# Side-chain replacements in a minibinder against a tetracyclin repressor-like protein

The target was the tetracyclin repressor-like C-terminal domain-containing protein from Actinomycetes.

Target sequence: MDIAFVDAELGRVCNSDAARRARFGSEAAATLHRRLGEIAAATHLADLRHVASARLRSGPPDDRFARLVSLGVYGELLVHPRDSPPVLDQNGLLDEHSVRAVIVTAITITR

Starting binder sequence: MMSIEELMENPEFRRLVRAFREFVRSAEEEGEGDIAGLRRLFARRLHEEFPEFSVSELERLLQ

Modelled complex:
Amino acid sequence: MDIAFVDAELGRVCNSDAARRARFGSEAAATLHRRLGEIAAATHLADLRHVASARLRSGPPDDRFARLVSLGVYGELLVHPRDSPPVLDQNGLLDEHSVRAVIVTAITITR
Amino acid sequence: MMSIEELMENPEFRRLVRAFREFVRSAEEEGEGDIAGLRRLFARRLHEEFPEFSVSELERLLQ
Repeated sequence: MDIAFVDAELGRVCNSDAARRARFGSEAAATLHRRLGEIAAATHLADLRHVASARLRSGPPDDRFARLVSLGVYGELLVHPRDSPPVLDQNGLLDEHSVRAVIVTAITITR
Repeated sequence: MMSIEELMENPEFRRLVRAFREFVRSAEEEGEGDIAGLRRLFARRLHEEFPEFSVSELERLLQ
């Protein structure tokens, strides 16, 4: 699945091993790198539900299409479908099988 | 059809296989509950780039 970043600086940091470690610390950077690799390998957002440690879940209540992706004990990613408007399923919810690109909008580190 | 041994001579294939094996090992050490699902996810990605082999064959390669 394609990964974009909300701004160029976040993209630069996430796409460099040295920059990830400098910004987030070695342990969080390693988990971040693996999580980004898993997202990249997924065909669509629904595939991430097969990654138990990613704990894919709903984001903030004021953005019903946002999703949180766990970085384990180190924090979380906030992602949003790139499509505008997002494709909905028959129940009016995000069709996660249709999401083939995401934008990383925030990274929160808690350790 | 190309054999796995012939494909392992491809430097990009070798790099991806090594990276995915390391991701699986790291996930296992951190307590990932569905390692088989993770291997399948990476095998599907390899299959997209190297369709000569099935997802199941590539999944075994990542074990």

All structures and binding effects described here were predicted by computation, and none was measured experimentally.

## Round 1: F23→A

Under F23→A, predicted affinity for the target went down. In the starting design, which served as the parent sequence, F23 of binder helix 2 lay against target H33, R34 and G37. Alanine removed the ring that covered this patch, and the variant could not be placed reliably on the target.

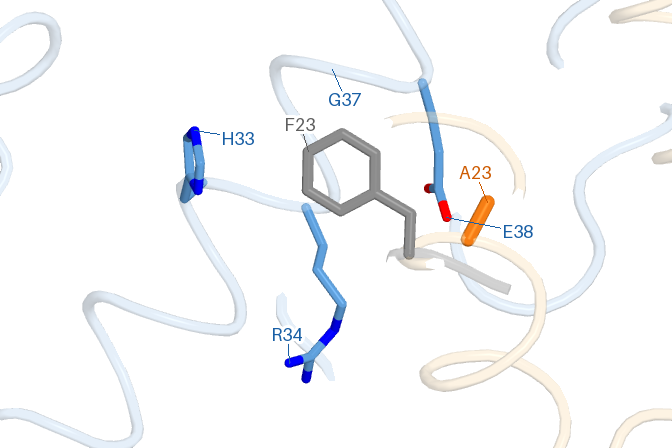
F23→A is shown with the old side chain in gray, the new one in orange, and target H33, R34, G37 and E38 in blue. Throughout, dashed lines are the polar contacts of just the one model drawn; the text counts only contacts that most of the models share.

## Round 2: R44→A

With R44→A, predicted binding deteriorated versus the parent sequence. R44, in binder helix 3, had only grazed target D47. Its positive charge may have complemented that acidic residue, but the variant's binding mode was too uncertain to confirm this.

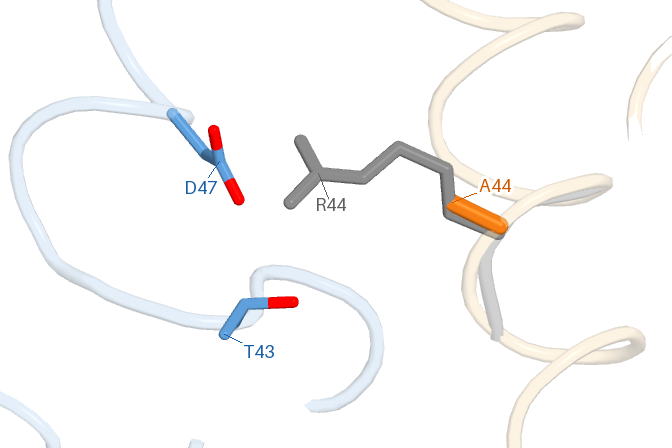
R44→A is overlaid on the earlier pose, beside target T43 and D47.

## Round 3: V55→P

With V55→P present, the binder's hold was expected to loosen. V55, in binder helix 4, had no persistent target contact, and the variant gave no dependable complex, so contacts did not explain the loss. Proline may have disturbed the binder's own fold.

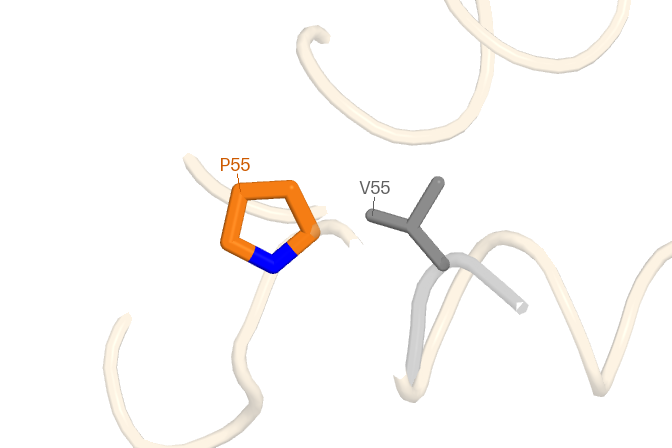
V55→P is shown with no target residue near enough to draw.

## Round 4: F42→H + R44→S

The replacements were F42→H + R44→S, and the modelled effect was a looser hold. In binder helix 3, F42 had rested on target E38 and A41, while R44 brushed target D47. The pair gave up both a hydrophobic ring and a positive charge, leaving the docking uncertain; their separate effects were not resolved.

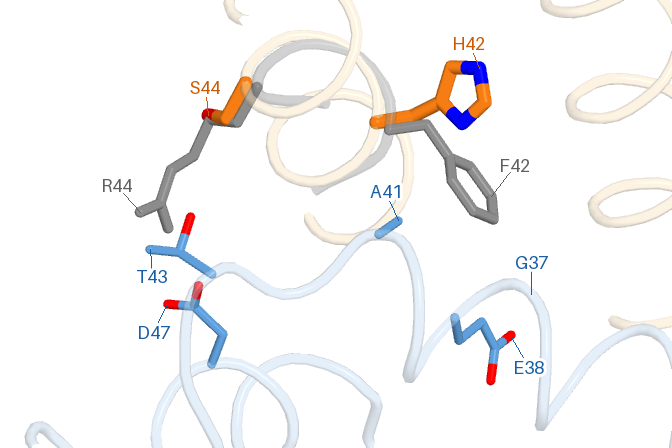
F42→H + R44→S is overlaid on the earlier pose, near target G37, E38, A41, T43 and D47.

## Round 5: L38→G

Under L38→G, computed affinity fell. L38 of binder helix 3 had nestled against target E38 and V51, and no clear binding mode emerged without it. Glycine offered no side chain for that surface and may also have destabilized the helix.

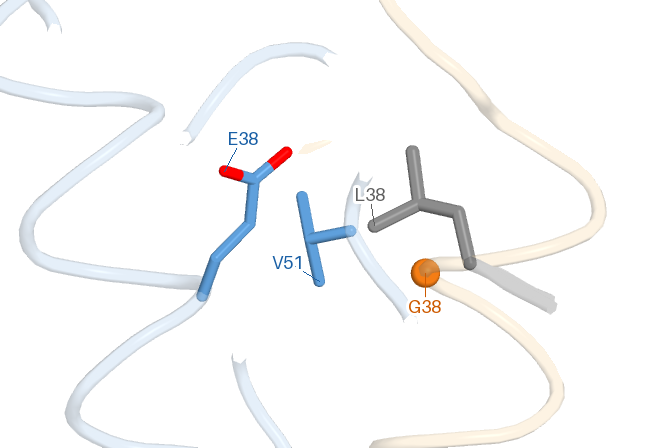
L38→G is shown with target E38 and V51.

## Round 6: L41→I

With L41→I, predicted binding was poorer than for the parent sequence. L41 of binder helix 3 had fitted among target E38, A41, A42 and D47, whereas the variant had no trustworthy placement. Isoleucine has the same size but branches nearer the backbone, suggesting that shape mattered here.

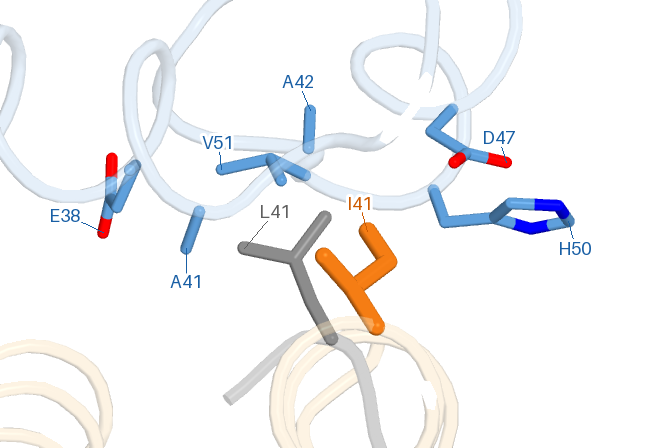
L41→I is shown among target E38, A41, A42, D47, H50 and V51.

## Round 7: E32→V + F42→L

Given E32→V + F42→L, the hold on the target was predicted to weaken. Binder loop residue E32 had hydrogen-bonded to the backbone of target A52 and S53 and to the S53 side chain, which valine's side chain could not do. Leucine meanwhile replaced the binder's ring over target E38 and A41. The complex was poorly defined, and either replacement could have been responsible.

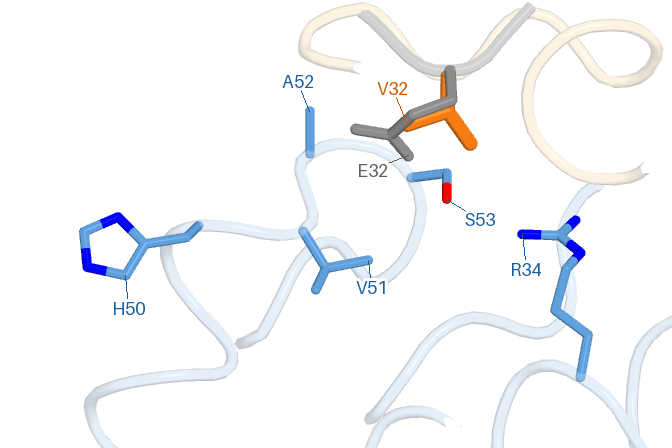
E32→V is overlaid on the earlier pose, near target R34, H50, V51, A52 and S53.

## Round 8: D34→L

The replacement was D34→L, and its computed effect was a looser hold. Binder loop residue D34 had made only glancing contact with target H50. Leucine may have been too hydrophobic for this loop, although no reliable complex was available to show it.

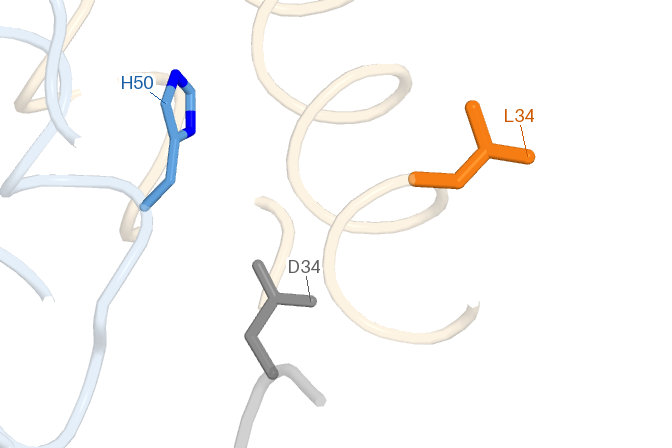
D34→L is overlaid on the earlier pose, beside target H50.

## Round 9: S26→E

Under S26→E, predicted affinity declined. S26 of binder helix 2 had just reached target R34. Glutamate might have paired with that arginine, yet no convincing arrangement appeared, perhaps because the longer side chain crowded the site. The starting design was therefore still the parent sequence.

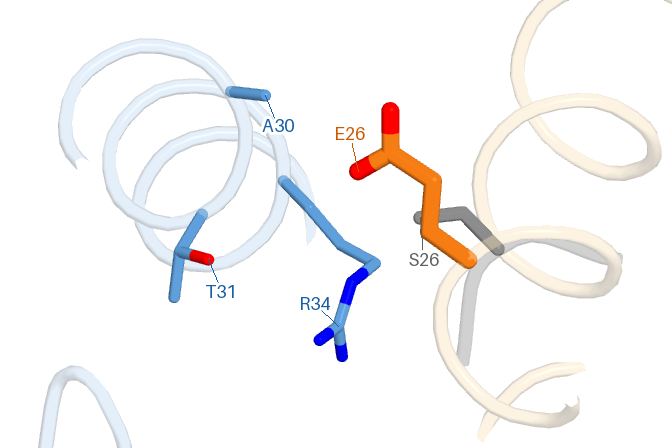
S26→E is overlaid on the earlier pose, near target A30, T31 and R34.

## Round 10: R44→H

With R44→H, predicted binding improved greatly over the parent sequence. Where arginine had skimmed target D47, histidine packed against target D47 and H50 and hydrogen-bonded to H50. Since alanine had fared worse here, the gain probably came from the compact polar ring rather than the mere removal of arginine.

The binder also shifted. Its F23 exchanged target H33 for E38, its D34 took over from its E32 in bonding to the target A52 backbone, and E32 gained a salt bridge to target R34, with which binder A27 lost contact. R44→H was carried forward.

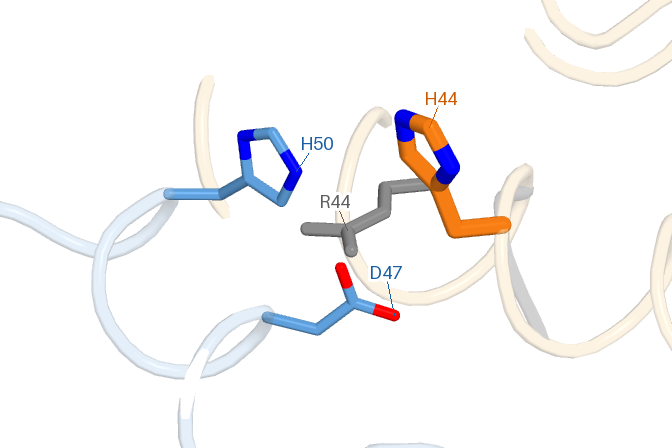
R44→H is shown beside target D47 and H50, with the old binder overlaid on the new pose.

## Round 11: F20→L

With F20→L present, the hold was expected to loosen sharply. F20 of binder helix 2 had lightly touched target A41; leucine made no lasting contact, although binder A27 regained target R34. These small differences hardly explained the loss, and the ring may instead have supported the binder's core. F20 was retained.

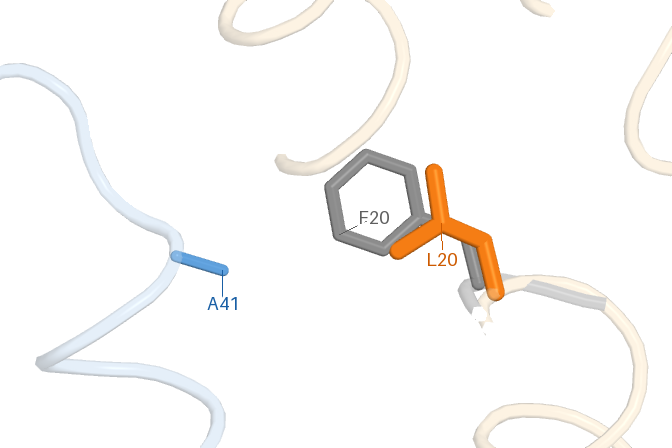
F20→L is shown with target A41.

## Round 12: F23→L

The replacement was F23→L, and the modelled effect was a much tighter hold. Leucine covered target R34, G37 and E38, just as phenylalanine had. In addition, binder S26 and A27 now packed against target R34, and binder E30 hydrogen-bonded to target T31. Leucine plausibly let helix 2 settle closer while supplying the bulk that alanine lacked. It joined the parent sequence.

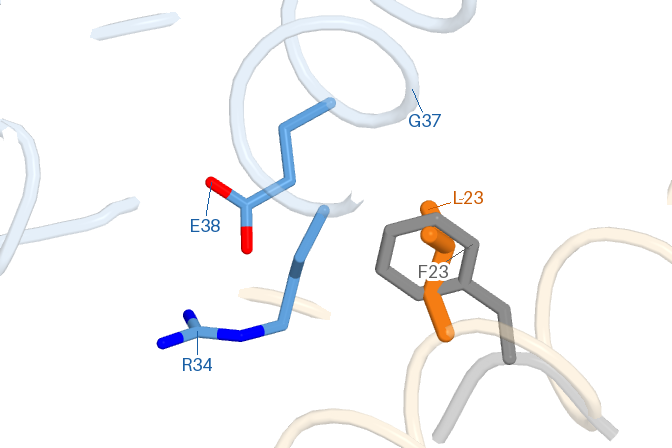
F23→L is shown against target R34, G37 and E38.

## Round 13: E30→D

Under E30→D, predicted affinity held about steady. In binder helix 2, the shorter aspartate kept the salt bridge to target R34 and lay against that residue, but lost glutamate's contacts with target A30 and T31. New hydrogen bonds from binder S26 to target R34 may have compensated. The replacement was not kept.

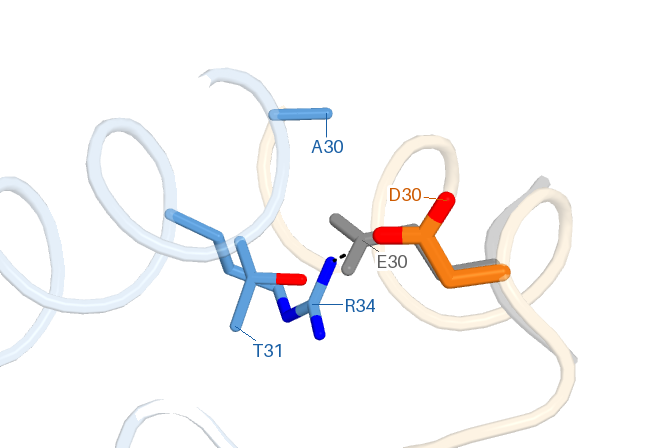
E30→D is shown with target A30, T31 and R34.

## Round 14: E30→A + E48→H

With E30→A + E48→H, computed binding improved over the parent sequence. Alanine surrendered the contacts with target A30 and T31 and the salt bridge to target R34, which it only grazed. Histidine, in binder helix 3, stayed against target T43 but lacked glutamate's salt bridge to target R100.

Elsewhere, binder S26 traded packing for hydrogen bonds with target R34, binder A27 lost its packing there, and binder E32 gained a salt bridge to target R35. This rearranged polar network may have outweighed the losses. Neither replacement was tested alone, and both were carried forward.

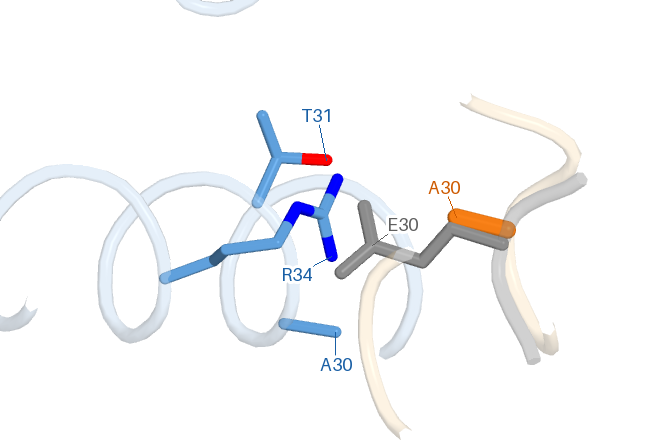
E30→A is shown with target A30, T31 and R34.

## Round 15: L23→A

Given L23→A, the binder's hold was predicted to loosen greatly. Alanine lost leucine's contacts with target R34, G37 and E38. The bonds from binder S26 to target R34 and from binder E32 to target R35 also vanished, suggesting that hydrophobic packing positioned these polar groups. L23 was retained.

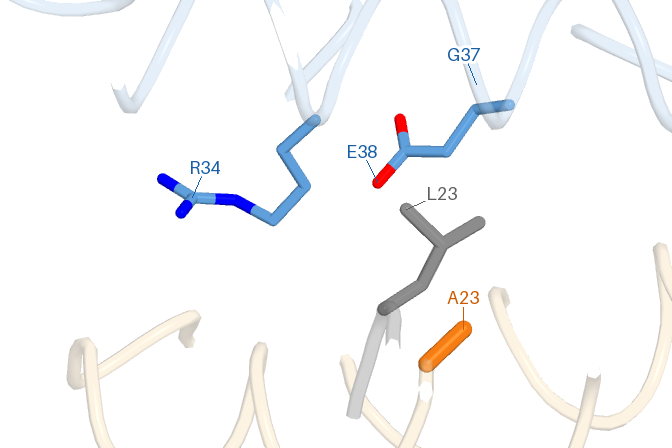
L23→A is shown with target R34, G37 and E38.

## Round 16: H48→W

The replacement was H48→W, and the modelled hold was neither clearly tighter nor looser. Tryptophan kept the contact with target T43 and also leaned on target R100, but the added surface apparently contributed little. The parent sequence kept H48.

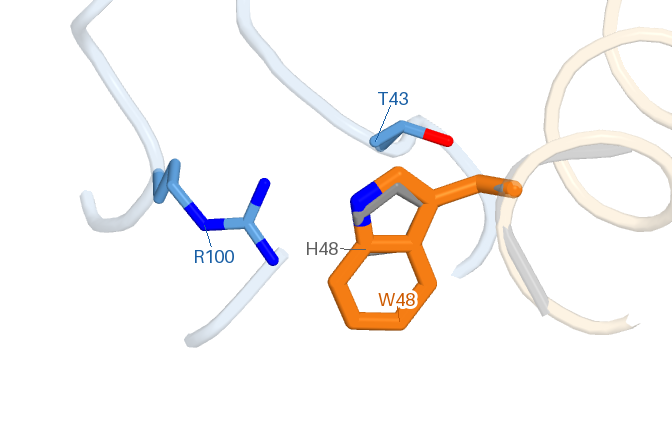
H48→W is shown with target T43 and R100.

## The resulting design

The best design combined F23→L + E30→A + R44→H + E48→H. It was predicted to bind far better than the start, with a confidently modelled interface.

Final binder sequence: MMSIEELMENPEFRRLVRAFRELVRSAEEAGEGDIAGLRRLFAHRLHHEFPEFSVSELERLLQ

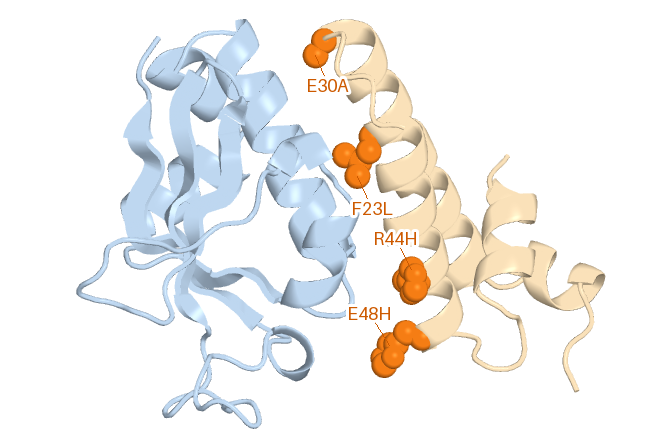
The final complex is shown with the target in pale blue, the binder in pale orange, and the replaced side chains as orange spheres.

## What the predictions favored

The predictions favored hydrophobic cover for the target helix bearing R34, G37, E38 and A41, supplied by binder L23, L38, L41 and F42. At binder position 23, leucine surpassed phenylalanine, and alanine appeared too small.

Polar contacts surrounded this patch. Histidine was preferred at binder position 44, where it hydrogen-bonded to target H50. The binder's small S26 bonded to target R34, its acidic E32 paired with target R34 and R35, and its D34 and R45 bonded to the target backbone. Binder positions 30 and 48 were more tolerant and did not require acidic side chains.

The predictions argued against truncating binder positions 23, 38 or 44, and against isoleucine at 41, glutamate at 26 or leucine at 34. They also disfavored leucine at 20 and proline at 55, so having little contact with the target did not make a residue safe to replace.